Computed effects of sequence replacements in a nanobody aimed at a haloarchaeal DUF5783 protein

The target was a DUF5783 family protein from Halobacteria, in a sequence that may represent one domain of it. The binder was a nanobody (VHH) of 121 residues, and both chains are numbered sequentially. Every effect reported here rests on an interface score from a structure prediction model; structures and outcomes alike were computed, not measured, and whether any design binds is unknown.

Target sequence: MATFDPEKFEDKYVHYFPELQRAYKNAFNRINEQYDSTLVHAIDQQVLNESEPFYEEGEFRIELPDDPYDRITGVVVEEEQFETVLEAHIEAIEAELERVFNI

The site lay mostly on target helices, including Y13, V14, F17, L20, Y24, F28, D44, Q45 and N49. D11 and S51 sat in loops, and E52 and P53 in strands. It thus combined aromatic and aliphatic surface with several acids: E10, D11, D44, E50 and E52.

Starting binder sequence: QVQLVESGGGLVQAGGSLRLSCAASGFTFRIVAMHWYRQAPGKEREWVAAINGGTGRTHYADSVKGRFTISRDNAKNTVYLQMNSLKPEDTAVYYCNVRYRPRGSNPSQYWGQGTQVTVSA

The predicted pose of the binder on its target:
């Protein structure tokens, strides 16, 4: 695999799509094993599908859509539990991005 | 269910031109990149061109730079490949590929069924 190039990450869906797919898949699988699967699927499909990964100042950051809790349908969950699982899922994505890009 | 319909292939003499189209429908999410690939008989599928769904920035394989142009029409959800100065080496099945933002639980890219381009000497 070629060395990670932050400039190429500005066009990440062209240059780094397989790496993004692997990172999101691995993160999802990890979180899905640790938390309620229905909630993890809902977060992935209803919140994170509108998120955006950025690489800034040497770190990956996941930008969330507005009002993430209000986007969830088909699952009954308290806001505190939702936030706990969402935060864990975001951290897993960021960790997998670092792993996939070897940084 | 995303559906991709390619068109515009055919038989053309060397030096000629074709325009391929790929119409995409069934979106539930924003398409973030569109690509053309091609596969000649007995060879591996190779990347040809890409366009970023947001910025419109384009990229090309060295073998087609200056001859092929990728473009998009967001109102029609269609991507195009204008192929000029065609060579027999361009003979292949051309495939459209669209990419959504990655998701852990579902596929994030889709392929069309392909359209044949044949360039005679």
């Amino acid at each position: 695999m070629a060395t990670f190039d932050p400039e190429k990450f500005e066009d990440k869906y062209v240059h780094y799509f397989p790496e993004l797919q692997r990172a999101y898949k691995n993160a999802f699988n990890r979180i899905n094993e640790q938390y309620d699967s229905t909630l993890v699927h809902a977060i992935d499909q209803q919140v994170l599908n509108e998120s955006e990964p950025f690489y800034e100042e040497g770190e990956f950051r996941i930008e969330l859509p507005d009002d993430p809790y209000d986007r969830i349908t088909g699952v009954v969950v308290e806001e505190e539990q939702f936030e706990t699982v969402l935060e864990a899922h975001i951290e897993a994505i960021e960790a997998e991005l670092e792993r996939v890009f070897n940084i | 269910q995303v559906q991709l319909v390619e068109s515009g292939g055919g038989l053309v003499q060397a030096g000629g031109s074709l325009r391929l189209s790929c119409a995409a429908s069934g979106f539930t999410f924003r398409i973030v990149a569109m690509h053309w690939y091609r596969q000649a008989p007995g060879k591996e599928r190779e990347w040809v061109a890409a366009i970023n769904g947001g910025t419109g920035r384009t990229h090309y394989a060295d073998s087609v730079k200056g001859r092929f142009t990728i473009s998009r029409d967001n109102a029609k959800n269609t991507v195009y490949l204008q192929m000029n100065s065609l060579k027999p080496e361009d003979t292949a099945v051309y495939y459209c590929n669209v990419r959504y933002r990655p998701r852990g639980s579902n596929p994030s890219q889709y392929w069309g069924q392909g359209t044949q381009v044949t360039v005679s000497a």

In the starting model, CDR1 residues V32 and A33 met target Y13, while CDR2 residues N52, R57 and H59 addressed target D11. CDR3 supplied the rest: R99 and P102 lay against F17, R101 paired with E52, and G104 and S105 bonded to D44.

The first design carried R99L + G104S, both in CDR3. It was predicted to destabilize the complex strongly. Binder R99 had hydrogen-bonded through its side chain to the backbone of target Y13 and rested on F17, and the backbone of G104 had bonded to D44. The model gave no reliable placement for the new residues. Leucine cannot replace arginine's hydrogen bonds, which may have contributed, but the two effects were not separated.

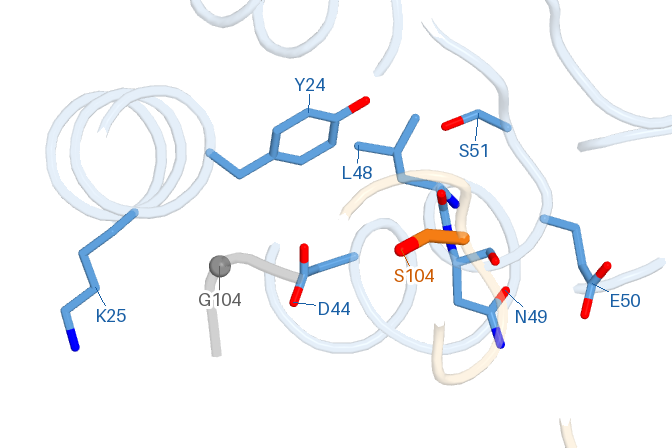
Close-up of G104S laid onto the earlier design's pose, with the old side chain in gray, the new one in orange and target residues Y24, K25, D44, L48, N49, E50 and S51 in blue. These views use one predicted model apiece and draw its polar contacts as dashes; only those that persist from model to model count as bonds in the text.

The second design tested R103W in CDR3, again on the starting sequence. The replacement was expected to hurt binding. Arginine had lain against target N49; tryptophan covered both N49 and D44. Nearby, however, P102 lost its contacts with F17 and Y24, while S108 gained one with F17. The bulky ring probably disturbed its neighbors more than its own contacts repaid.

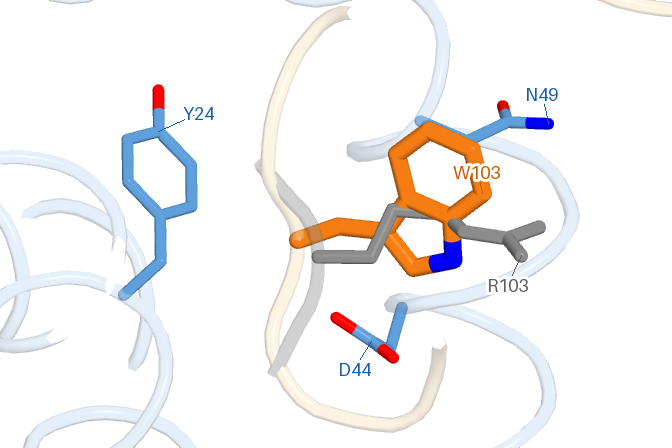
Close-up of R103W with target residues Y24, D44 and N49.

The third design carried S105G in CDR3, and the complex was predicted to be destabilized. Serine had touched target F28 and used its side chain to hydrogen-bond with D44 and Q45. Glycine kept only the backbone hydrogen bond to D44, although R101 gained contact with E50. The likely reason is simply the loss of a side chain at a position that used one.

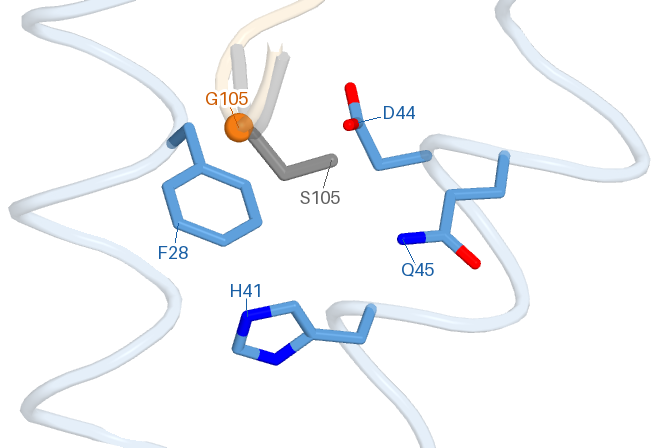
Close-up of S105G with target residues F28, H41, D44 and Q45.

The fourth design combined V32F in CDR1 with R99M + G104N in CDR3. A large loss of stability was predicted. Before the change, V32 touched target Y13, R99 reached Y13 and F17, and G104 held D44 through its backbone. None of the three new residues could be placed with confidence, so the contacts cannot show which one did the damage.

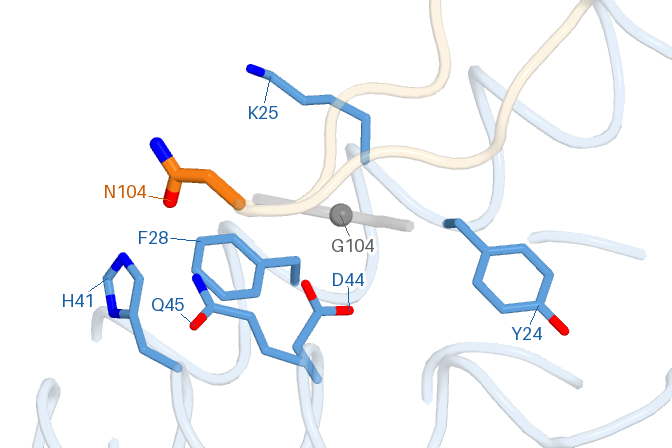
Close-up of G104N laid onto the earlier design's pose, with target residues Y24, K25, F28, H41, D44 and Q45.

The fifth design made G104N alone. It, too, was predicted to destabilize the complex strongly, so this replacement was enough by itself to spoil the starting design. Glycine had offered a backbone hydrogen bond to target D44, and asparagine found no dependable position. Its added side chain may not have fitted where glycine had none.

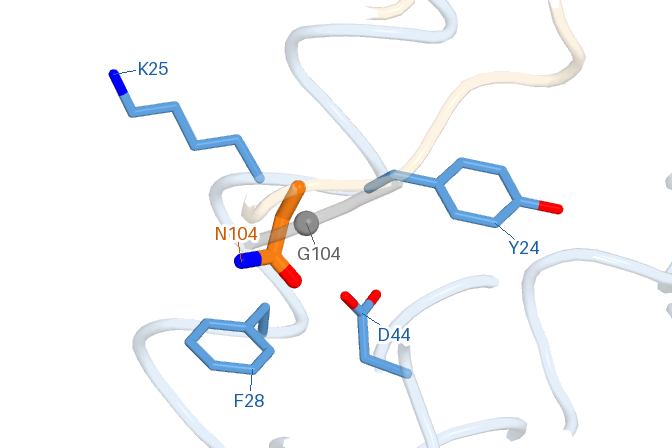
Close-up of G104N with target residues Y24, K25, F28 and D44.

The sixth design placed a large aromatic residue in CDR1 through A33W. The replacement was expected to hurt badly. Alanine had made a small contact with target Y13, whereas the model could not settle tryptophan at the interface. Size is the plausible cause, since the indole is far larger than the methyl group it replaced.

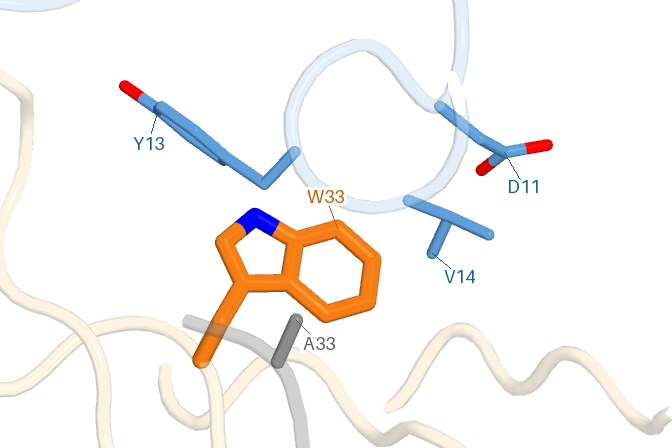
Close-up of A33W with target residues D11, Y13 and V14.

The seventh design joined F29R in CDR1 to P102L + G104N in CDR3. The computed result was a strong destabilization. F29 had touched target N49, and P102 had been in contact with Y13, F17, L20 and Y24. No new residue was placed reliably. G104N had already been enough to cause a large loss alone, so the other two replacements cannot be judged here.

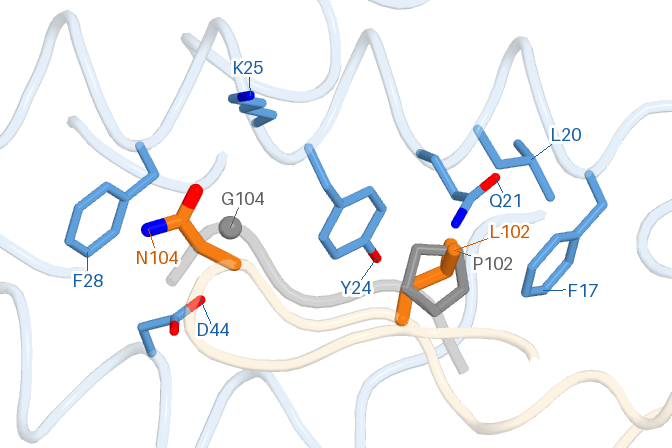
Close-up of P102L and G104N with target residues F17, L20, Q21, Y24, K25, F28 and D44.

The eighth design, still built on the starting sequence, carried Y100D + S105L in CDR3. It was predicted to stabilize the complex and became the best design so far. L105 kept the contact with target F28 and the backbone hydrogen bond to D44, but gave up serine's side-chain bonds to D44 and Q45. Residue 100 only grazed F17 before and after. R101 gained contact with E50 while losing its bond to the S51 backbone, and R103 lost N49. Leucine's greater nonpolar surface beside F28 may have helped, though the share due to Y100D is unknown.

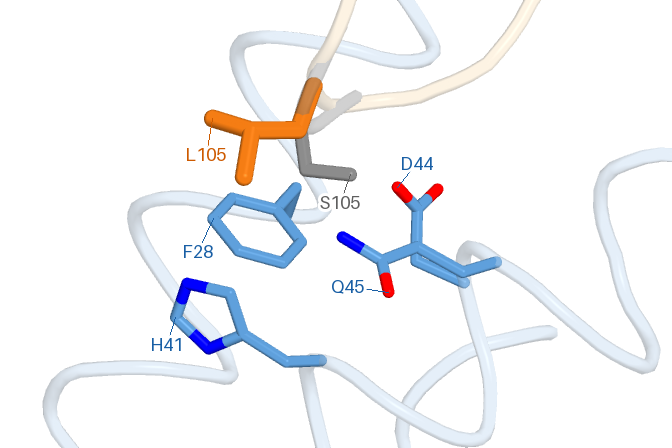
Close-up of S105L with target residues F28, H41, D44 and Q45.

The ninth design added F29S + V32I in CDR1 and R103W in CDR3 to that new best. Stability was predicted to fall sharply. F29 had rested on target N49 and V32 on Y13, while R103 had made only slight contacts with Y24, K25, D44 and N49. All three new residues lacked a trustworthy pose. R103W had already looked unfavorable alone in the starting design, but the contributions here remain entangled.

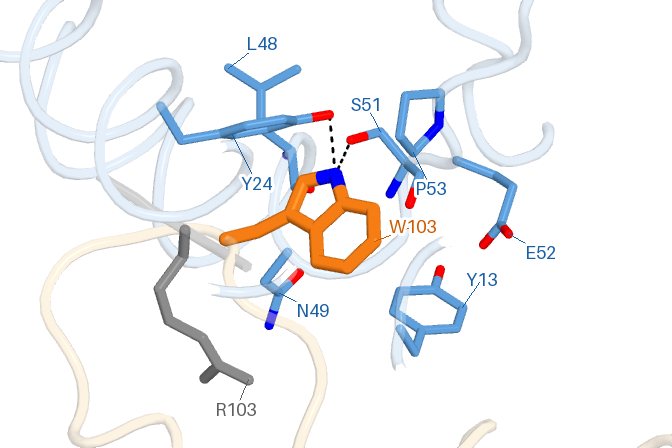
Close-up of R103W with target residues Y13, Y24, L48, N49, S51, E52 and P53.

The tenth design tested V32L in CDR1 with R99K in CDR3. The pair was expected to hurt binding. L32 still touched target Y13, and K99 still lay along F17, but the side-chain hydrogen bonds from R99 to the backbones of Y13 and V14 were gone. R101 gained a salt bridge with E50, which evidently did not compensate. The lost hydrogen bonds offer a possible reason, although the pair was not split.

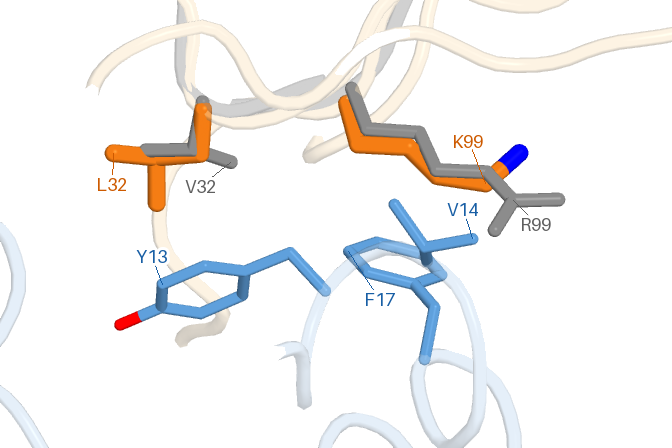
Close-up of R99K and V32L with target residues Y13, V14 and F17.

The eleventh design changed one CDR3 residue, N106K. The complex was predicted to be less stable. Residue 106 made only slight contact with target Q45 in either form. The one recorded loss was elsewhere, in CDR2, where the salt bridge between R57 and D11 disappeared. How a change at 106 would cause that is not clear from the contacts.

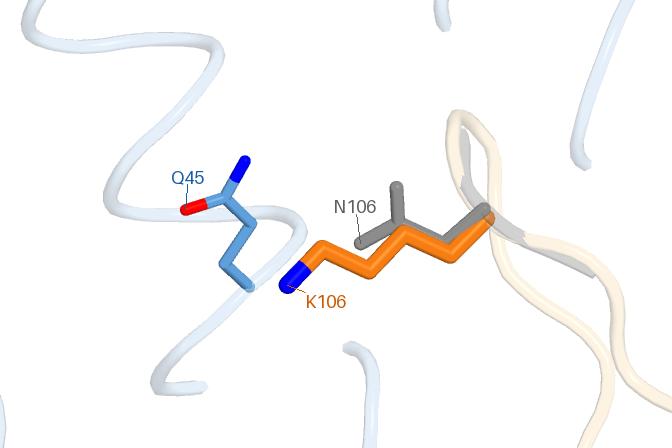
Close-up of N106K with target residue Q45.

The twelfth design paired F29Y in CDR1 with R57H in CDR2. A strong destabilization was predicted. Y29 kept contact with target N49 and added E50, so its contacts do not suggest a fault. H57 replaced arginine's salt bridge to D11 with a hydrogen bond. Histidine carries positive charge less reliably than arginine, which may explain part of the loss beside an acid, but neither replacement was tested alone.

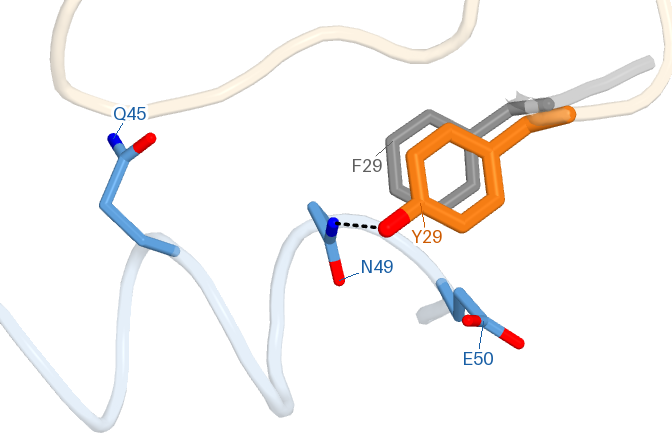
Close-up of F29Y with target residues Q45, N49 and E50.

The thirteenth design shortened a CDR1 side chain through V32A. This was predicted to stabilize the complex, and it became the best design so far. A32 no longer made steady contact with the target, and R99 lost its hydrogen bond to the Y13 backbone. In exchange, T55 bonded to D11, R57 formed a salt bridge with E10, and P102 reached P53. A smaller residue at 32 may have let the surrounding loops settle closer to the target.

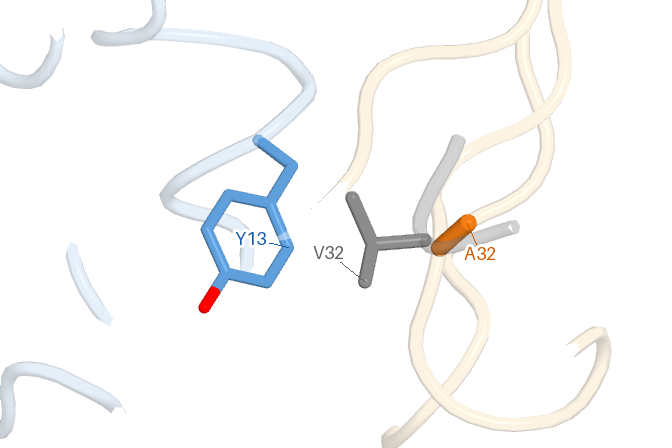
Close-up of V32A with target residue Y13.

The fourteenth design, built on that one, carried A33G in CDR1. The replacement was expected to hurt severely. Alanine's contact with target Y13 shrank to almost nothing, and R101 also lost its contact with Y13. Glycine lacks the methyl group that had met the tyrosine, and its flexibility may have loosened the loop as well.

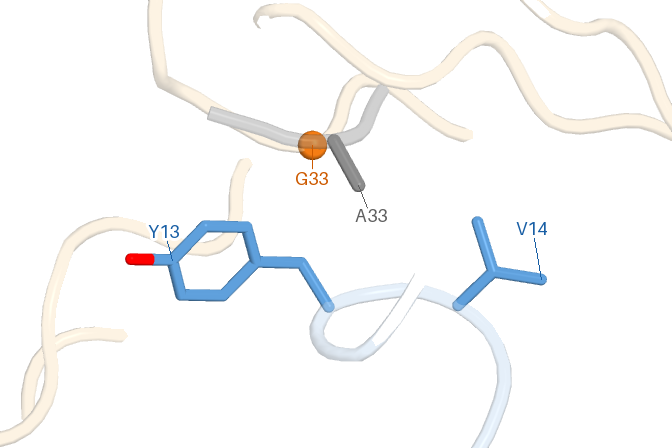
Close-up of A33G with target residues Y13 and V14.

The fifteenth design combined R99K + R103K + G104S, all in CDR3. It was predicted to stabilize the complex and became the best design so far. K99 kept target F17 but left Y13; K103 kept N49, while the earlier backbone bond from residue 103 to Q21 was lost. S104 hydrogen-bonded through its side chain to D44 and the Y24 backbone, and touched F28. H35 and N106 also gained hydrogen bonds, to the Y13 backbone and to Q45. The small hydroxyl of serine suits such polar partners, yet credit cannot be divided among the three.

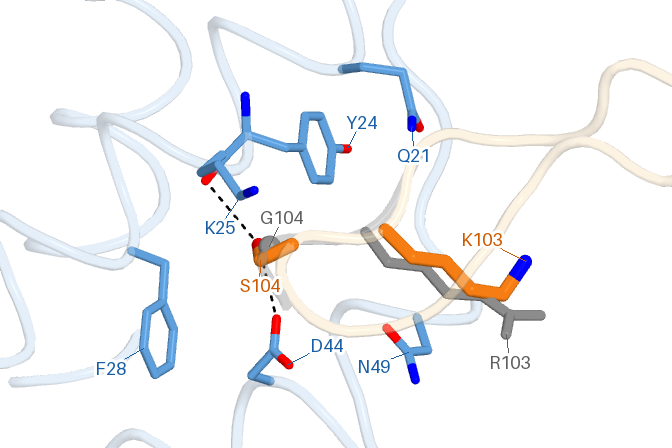
Close-up of G104S and R103K with target residues Q21, Y24, K25, F28, D44 and N49.

The sixteenth design carried R101Y in CDR3, and the complex was predicted to be strongly destabilized. R101 had touched target Y13, E50 and E52 and hydrogen-bonded to the E50 backbone. Tyrosine had no dependable pose. It also lacks arginine's positive charge, a probable handicap beside two glutamates.

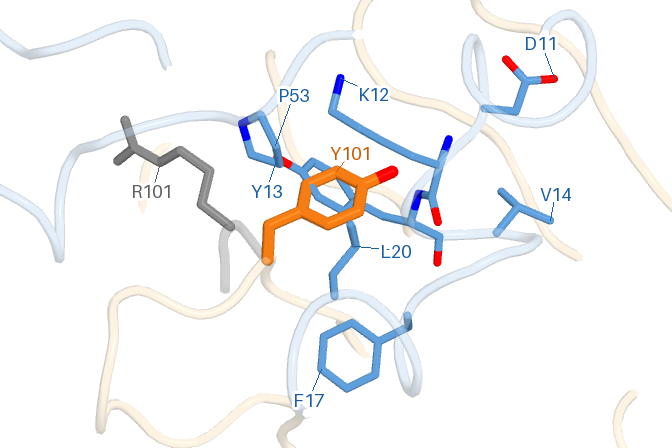
Close-up of R101Y laid onto the earlier design's pose, with target residues D11, K12, Y13, V14, F17, L20 and P53.

The fifteenth design therefore remained the overall best, with V32A, R99K, Y100D, R103K, G104S and S105L relative to the start. Its predicted advantage over the starting design was large, and its modelled interface was confident.

Final binder sequence: QVQLVESGGGLVQAGGSLRLSCAASGFTFRIAAMHWYRQAPGKEREWVAAINGGTGRTHYADSVKGRFTISRDNAKNTVYLQMNSLKPEDTAVYYCNVKDRPKSLNPSQYWGQGTQVTVSA

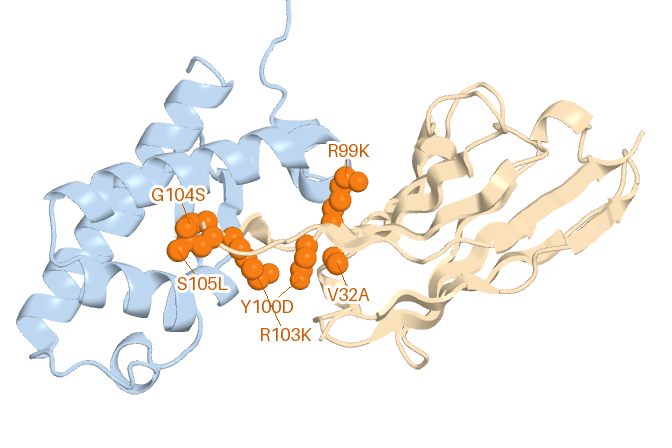
The whole final complex, with the target in pale blue, the binder in pale orange and the side chains that differ from the start shown as orange spheres.

Taken together, the predictions favored a binder that meets this target's acids with positive charge and its aromatic surface with compact or nonpolar side chains. Arginine suited position 101, beside E50 and E52, and position 57, beside E10 and D11, though the evidence at 57 comes from a paired change. N52, T55 and H59 completed the polar contacts with D11.

Near Y13, small size mattered. Alanine was favored at 33, where both glycine and tryptophan failed, and at 32, where larger residues appeared only in losing combinations. P102 covered Y13, L20, Y24 and P53 and is best kept, although its replacement was never tested alone.

Around F28 and D44, leucine at 105 looked promising and glycine poor. Position 104 accepted glycine or, in the final combination, serine; asparagine should be avoided. Lysine served at 103, where tryptophan was unfavorable. Lysine at 99 appeared in both a losing and a winning combination, so its value seems to depend on context. Asparagine was preferred to lysine at 106, while the merit of aspartate at 100 remains unresolved.